# Fitting a nanobody to a staphylococcal DUF2316 protein

An arginine stands on a helix of our target, a DUF2316 family protein from Staphylococcus, offering a positive charge and several hydrogen-bond donors. It shares the binding site with two glutamates and a patch of oily side chains.

The target sequence: MLLTELQLQTTRHELHAHFEDATLSLEALATQLETSPKEARDILNMNMSHMNETLFYKRLQSLIELLNNNITQNGGTPKPYTYIHQIKMT

The starting binder, a 121-residue nanobody: EVQLVESGGGLVQPGGSLRLSCAASGFTVSDYYMYWVRQAPGKGLEWVSEISVLDDSKKYPDSVKGRFTISRDNAKNTLYLQMNSLRPEDTAVYYCAKRDYDSNGRGFDYRGQGTLVTVSS

All structures and binding effects described here come from computational prediction, not laboratory measurement. Residues are numbered sequentially along each chain rather than by an antibody scheme.

That arginine, target Arg41, initially forms a salt bridge with binder Asp31 and backbone hydrogen bonds with binder Ser30 and Val53. All three binding loops, CDR1 to CDR3, reach the target. Each mutant carries replacements in the best binder so far, the incumbent, and is judged against it.

## 1. Position 32

Problem: Does arginine in place of Tyr32 cost us any binding?

Solution: Yes, predicted binding falls. In CDR1, the tyrosine rests against target Ser25 and Glu27 and hydrogen-bonds to the latter. Arginine could complement that glutamate's charge, yet the mutant has no reliable pose, suggesting that the ring's packing matters.

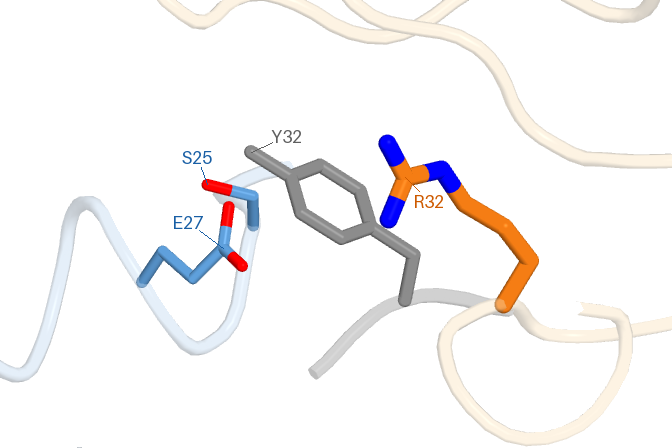
Arginine (new, orange) replaces Tyr32 (old, gray) beside target Ser25 and Glu27 (blue). Dashes in these pictures mark polar contacts in a single prediction; the text goes by what most predictions agree on, which may be fewer bonds.

## 2. Positions 101 and 104

Problem: Is binding better or worse with tryptophan in place of Tyr101 and glutamine in place of Asn104?

Solution: Worse, by prediction. In CDR3, Tyr101 lies against target loop residues Thr23 and Leu24, while Asn104 grazes target Asn74. Both replacements add bulk, which may explain why no convincing pose emerges.

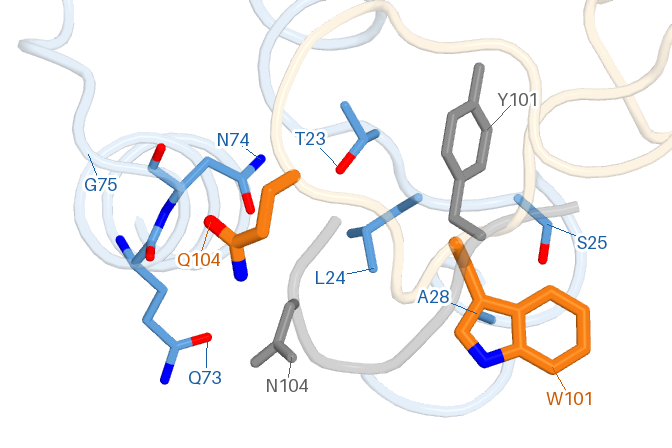
Tryptophan at 101 and glutamine at 104, with target Thr23, Leu24 and Asn74.

## 3. Position 103

Problem: Would phenylalanine in place of Ser103 strengthen the grip?

Solution: No, modelled binding stays roughly where it was. Neither residue keeps a steady target contact from this CDR3 position, so the added ring apparently finds nothing to cover. We keep the starting design.

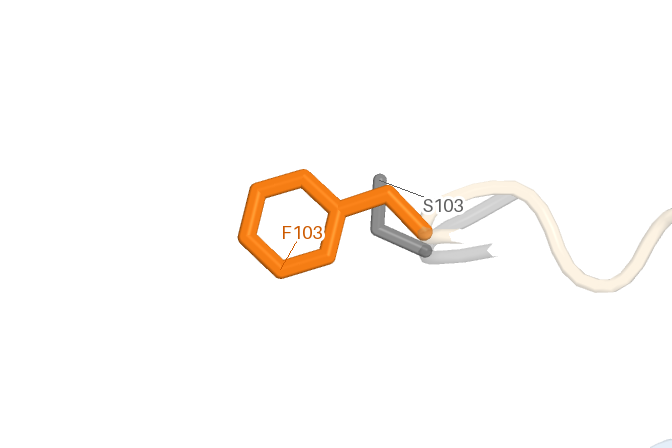
Phenylalanine at 103, with no target residue close enough to draw.

## 4. Positions 53 and 101

Problem: How would tyrosine in place of Val53 and leucine in place of Tyr101 change the interaction?

Solution: They are predicted to weaken it greatly. In CDR2, Val53 touches target Leu26, where a ring might be crowded, while leucine removes the flat face that meets target Thr23 and Leu24. Either could account for the uncertain pose.

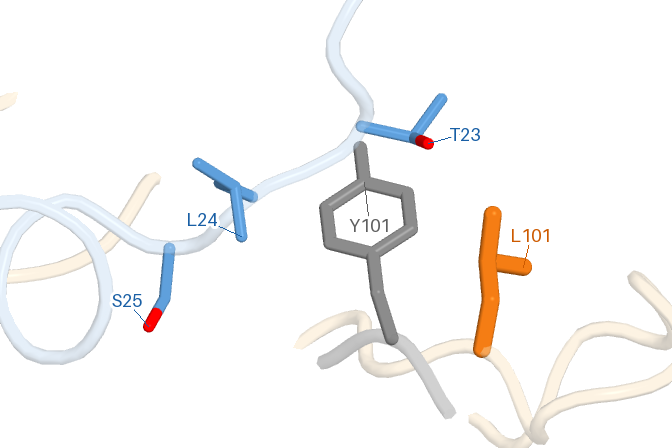
Leucine at 101, overlaid on the earlier pose near target Thr23 and Leu24.

## 5. Positions 55 and 101

Problem: Is phenylalanine in place of Asp55, with histidine in place of Tyr101, enhancing, neutral or detrimental?

Solution: Strongly detrimental to predicted affinity. Asp55 in CDR2 only brushes target His16. Histidine keeps a ring at 101, but a smaller, more polar one that may suit target Leu24 poorly. The pose is unreliable, and neither replacement can be singled out.

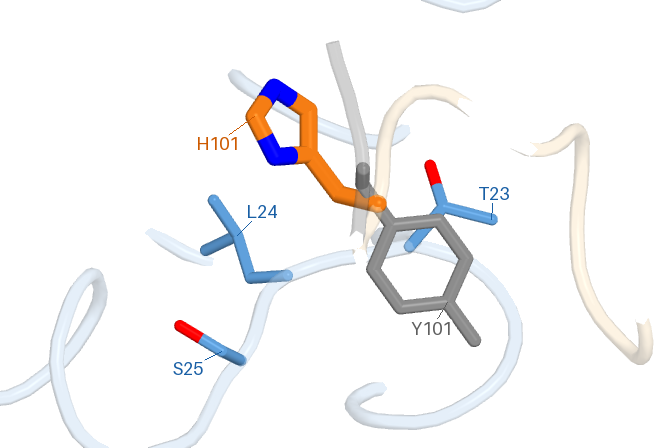
Histidine at 101, overlaid on the earlier pose near target Thr23 and Leu24.

## 6. Positions 54 and 105

Problem: True or false: with tryptophan in place of Leu54 and threonine in place of Gly105, binding falls below the incumbent's?

Solution: True, computed binding is far weaker. Leu54 in CDR2 nestles among target His16, Phe19 and Leu44, and Gly105 in CDR3 skims target Thr23 and Asn74. Either spot may lack room for more atoms, and the mutant finds no dependable placement.

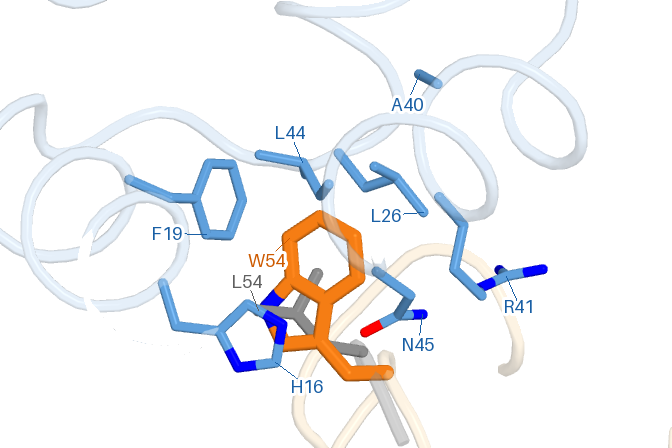
Tryptophan at 54, overlaid on the earlier pose among target His16, Phe19 and Leu44.

## 7. Positions 101 and 103

Problem: Do isoleucine in place of Tyr101 and threonine in place of Ser103 cost us anything?

Solution: Yes, much of the predicted binding is lost, along with any clear pose. Since position 103 tolerates phenylalanine, suspicion falls on isoleucine, whose branched shape may fit target Thr23 and Leu24 poorly. This pair cannot prove it.

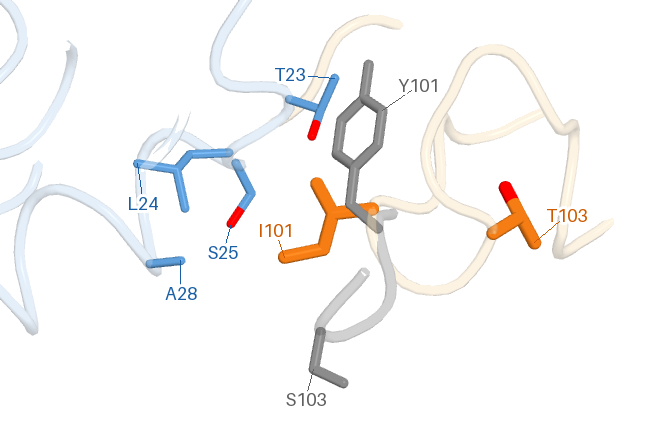
Isoleucine at 101 and threonine at 103, with target Thr23 and Leu24.

## 8. Position 31

Problem: Does asparagine in place of Asp31 leave binding better or worse?

Solution: Better, by prediction, making this the new incumbent. The CDR1 aspartate pairs with target Arg41 but sits near the like charge of target Glu27. Neutral asparagine instead packs against and hydrogen-bonds to that glutamate, still touching target Pro37. Relieving the repulsion seems to outweigh losing both the salt bridge and binder Tyr32's hydrogen bond.

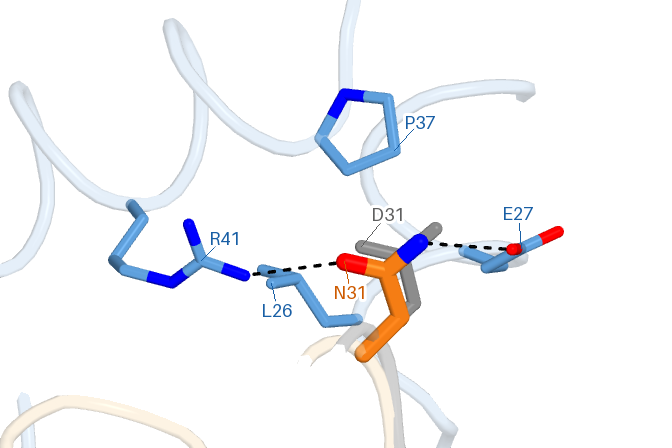
Asparagine at 31, with target Glu27, Pro37 and Arg41.

## 9. Position 53

Problem: Would isoleucine in place of Val53 strengthen the grip?

Solution: No, it sharply weakens the modelled grip. The incumbent's valine fits against target Phe19 and Leu26. Just one extra carbon leaves the pose unresolved, suggesting that space here is tight.

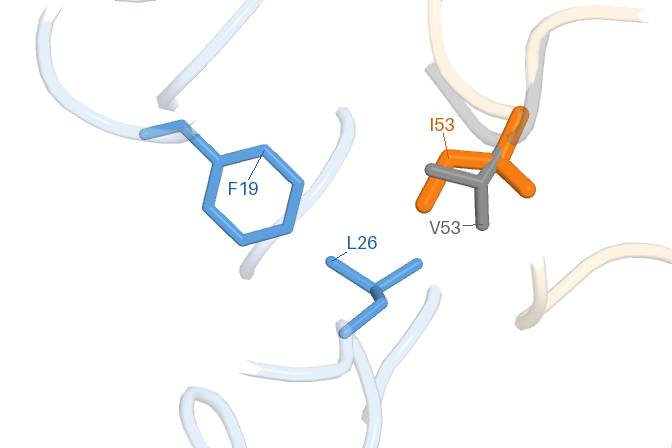
Isoleucine at 53, with target Phe19 and Leu26.

## 10. Positions 53 and 107

Problem: How would alanine in place of Val53 and proline in place of Gly107 change the interaction?

Solution: Little change is predicted, so the incumbent stays. Alanine gives up packing against target Phe19 and Leu26 but makes a backbone hydrogen bond to target Arg41, and binder Tyr32 regains its bond to target Glu27. These shifts may cancel. Position 107, in CDR3, has no lasting contact either way.

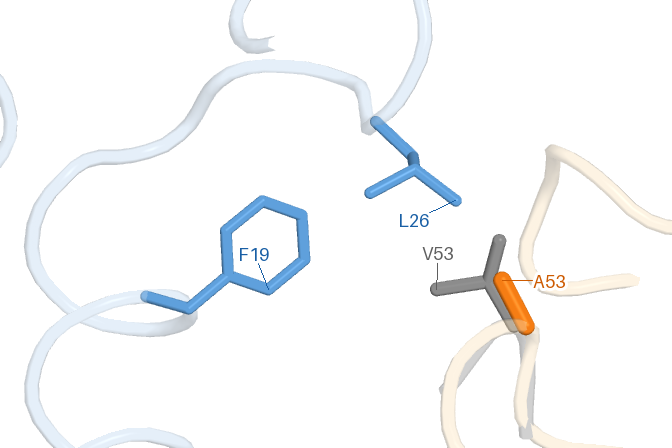
Alanine at 53, with target Phe19 and Leu26.

## 11. Positions 107 and 108

Problem: Is proline in place of Gly107, with threonine in place of Phe108, enhancing, neutral or detrimental?

Solution: Strongly enhancing for predicted affinity, and both carry forward. The contacts do not explain it: neither CDR3 position steadily touches the target before or after, and binder Gly105 loses a backbone hydrogen bond to target Thr23. The pair may favor a useful loop shape.

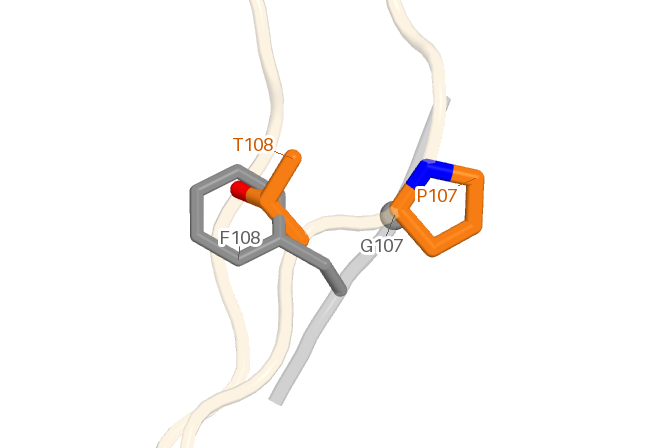
Proline at 107 and threonine at 108, with no target residue close enough to draw.

## 12. Position 105

Problem: True or false: with valine in place of Gly105, binding no longer matches the incumbent's?

Solution: True, predicted binding is much poorer. Glycine's light touch on target Thr23 and Asn74 disappears. Binder Tyr32 leaves target Ser25 but bonds to target Glu27, while binder Tyr33 settles against target Glu20. Such scattered changes suggest that the loop needs glycine's smallness or flexibility.

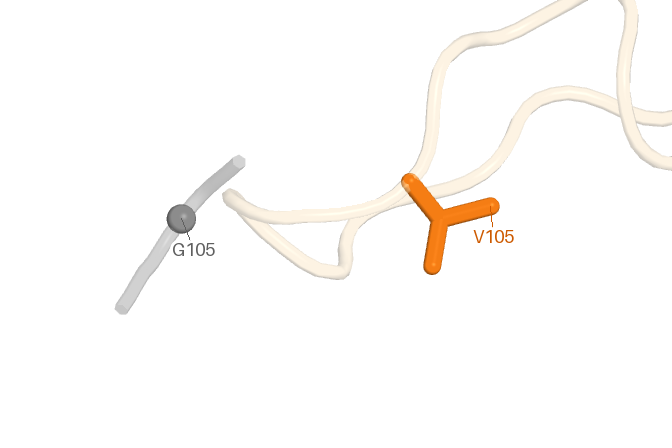
Valine at 105, with the old binder overlaid on the new pose and no target residue in range.

## 13. Positions 103 and 104

Problem: Do asparagine in place of Ser103 and histidine in place of Asn104 cost any binding?

Solution: No cost; computed binding holds, and the incumbent stays. Position 103 trades a faint contact with target Gln73 for one with target Asn74, which position 104 still grazes. Both side chains seem peripheral.

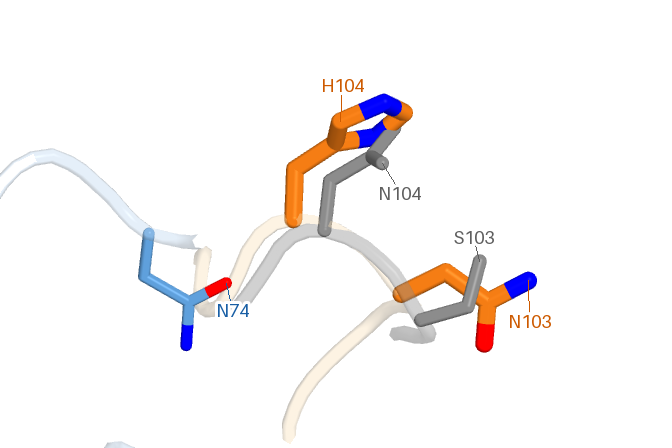
Asparagine at 103 and histidine at 104, with target Asn74.

## 14. Positions 33 and 53

Problem: Is binding better or worse with isoleucine in place of Tyr33 and threonine in place of Val53?

Solution: Far worse in the prediction, with no trustworthy pose. Tyr33 in CDR1 lightly touches target Phe19 and Glu20, and threonine would bring a hydroxyl toward oily target Leu26. The lost ring, the added polarity or both could be responsible.

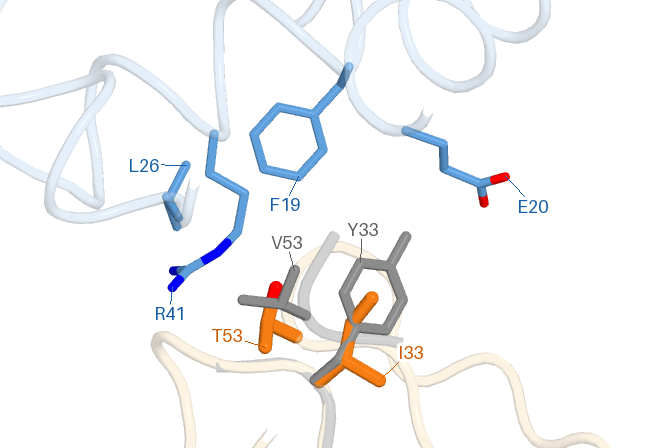
Isoleucine at 33 and threonine at 53, overlaid on the earlier pose near target Phe19, Glu20 and Leu26.

## 15. Position 101

Problem: Would glycine in place of Tyr101 strengthen the grip?

Solution: No, the predicted grip weakens drastically, and the pose becomes uncertain. Glycine removes the side chain covering target Thr23 and Leu24 and can loosen the backbone. Changed alone here, this tyrosine evidently matters.

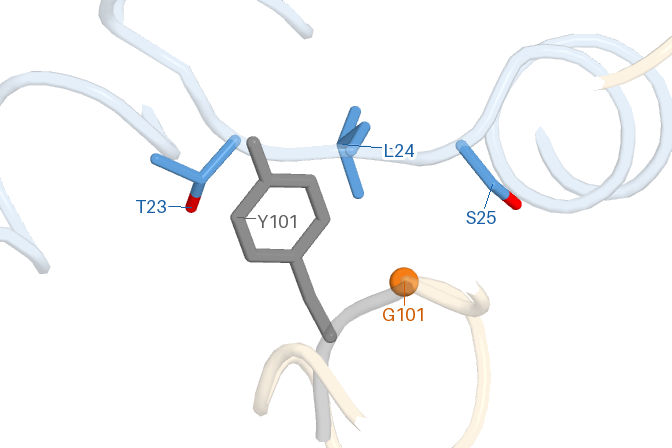
Glycine at 101, with target Thr23, Leu24 and Ser25.

## 16. Position 104

Problem: How would serine in place of Asn104 change the interaction?

Solution: It likely wouldn't; predicted binding is similar, and we keep asparagine. Both polar side chains only just reach target Asn74, so there seems little to lose.

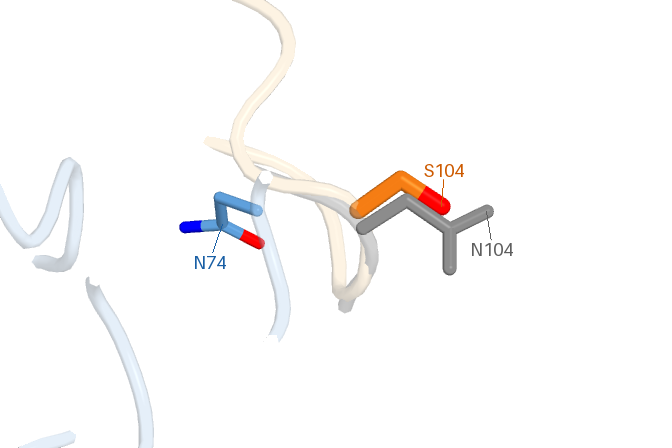
Serine at 104, with target Asn74.

## 17. Positions 31 and 100

Problem: Is isoleucine in place of Asn31, with histidine in place of Asp100, enhancing, neutral or detrimental?

Solution: Severely detrimental to computed affinity. Isoleucine's side chain cannot reproduce asparagine's hydrogen bond to target Glu27. Asp100 hardly reaches target Ser25 but might help shape CDR3. With two replacements and no reliable pose, the cause stays open.

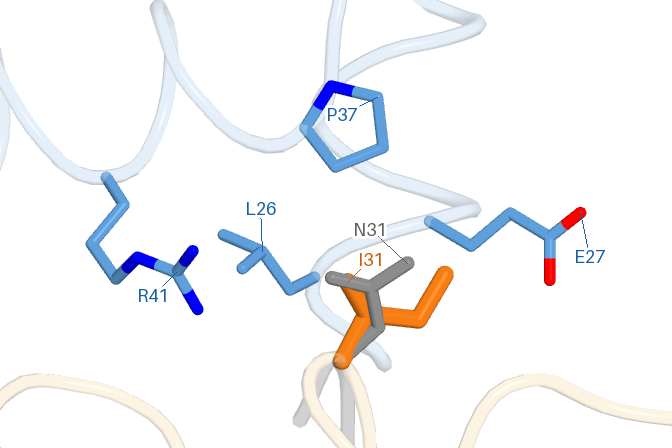
Isoleucine at 31, with target Glu27, Pro37 and Arg41.

## 18. Positions 31 and 53

Problem: True or false: with tyrosine in place of Asn31 and alanine in place of Val53, binding falls short of the incumbent's?

Solution: False; predicted binding improves, and both carry forward. Tyr31 loses asparagine's hydrogen bond but spreads across target Leu26, Glu27, Pro37 and Arg41. Ala53 releases that leucine while keeping its backbone bond to the arginine, perhaps making room for the ring. Binder Tyr32 bonds to target Glu27 again, and binder Tyr33 presses on target Phe19. Binder Asp55 trades a salt bridge with target Arg12 for packing against target His16. Credit belongs to the pair.

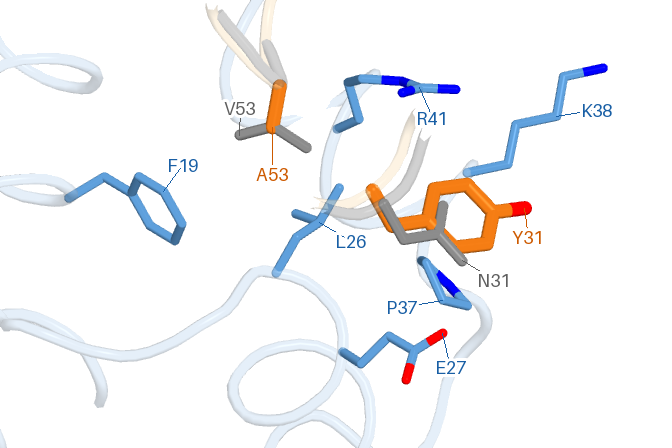
Tyrosine at 31 and alanine at 53, with target Leu26, Glu27, Pro37 and Arg41.

## 19. Positions 33 and 53

Problem: Do glutamate in place of Tyr33 and glycine in place of Ala53 cost us anything?

Solution: Yes, predicted binding drops steeply. Position 33 loses its packing against target Phe19 and its hydrogen bond to target Glu20, which glutamate may repel. Gly53 merely grazes target Arg41 instead of bonding to it. The pose shifts, parting binder Tyr31 from target Glu27 and breaking binder Ser103's backbone bond to target Gln73.

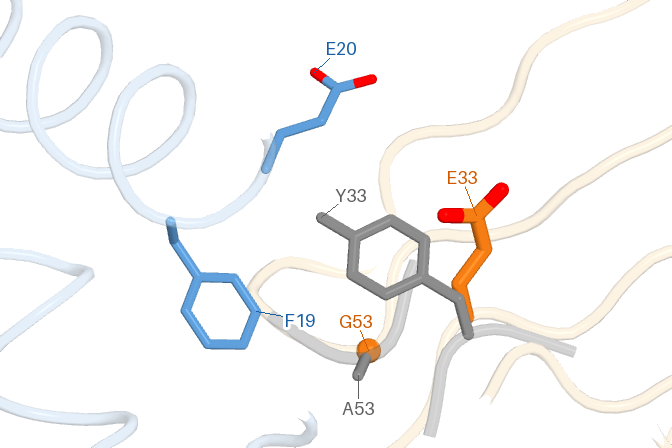
Glutamate at 33 and glycine at 53, with target Phe19 and Glu20.

## What this target wants

The best design is mutant 18, carrying Tyr31, Ala53, Pro107 and Thr108. Its interface is confidently modelled, and it is predicted to bind far better than the start.

Its sequence: EVQLVESGGGLVQPGGSLRLSCAASGFTVSYYYMYWVRQAPGKGLEWVSEISALDDSKKYPDSVKGRFTISRDNAKNTLYLQMNSLRPEDTAVYYCAKRDYDSNGRPTDYRGQGTLVTVSS

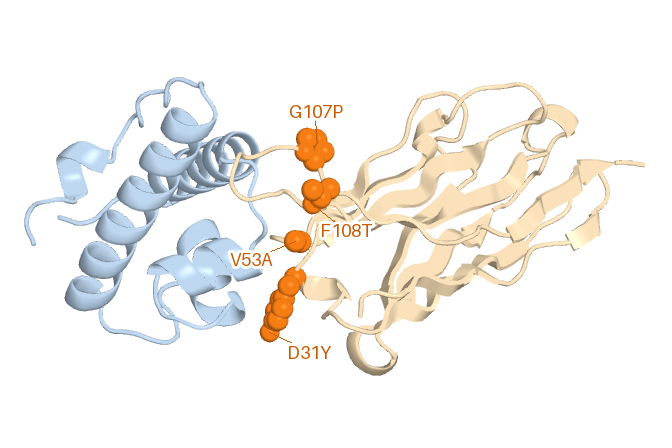
The final complex, with the target pale blue, the binder pale orange and changed side chains as orange spheres.

The predictions favor a binder face rich in tyrosine, which can both pack and hydrogen-bond. Tyr31 covers target Leu26, Glu27, Pro37 and Arg41, and Tyr32 meets target Ser25 and Glu27. Tyr33 engages target Phe19 and Glu20, while Tyr101 covers target Thr23 and Leu24. Binder Leu54 adds an oily contact with target His16 and Phe19.

They also favor small binder residues where backbone hydrogen bonds form: alanine at 53 beside target Arg41, and glycine at 105 beside target Thr23. Binder Pro107 and Thr108 help as a pair without steady target contact, while positions 103 and 104 tolerate some variety.

On the same evidence, avoid negative charge near the target's glutamates, anything larger than valine at binder position 53, branched side chains at 105, and removing the interface tyrosines.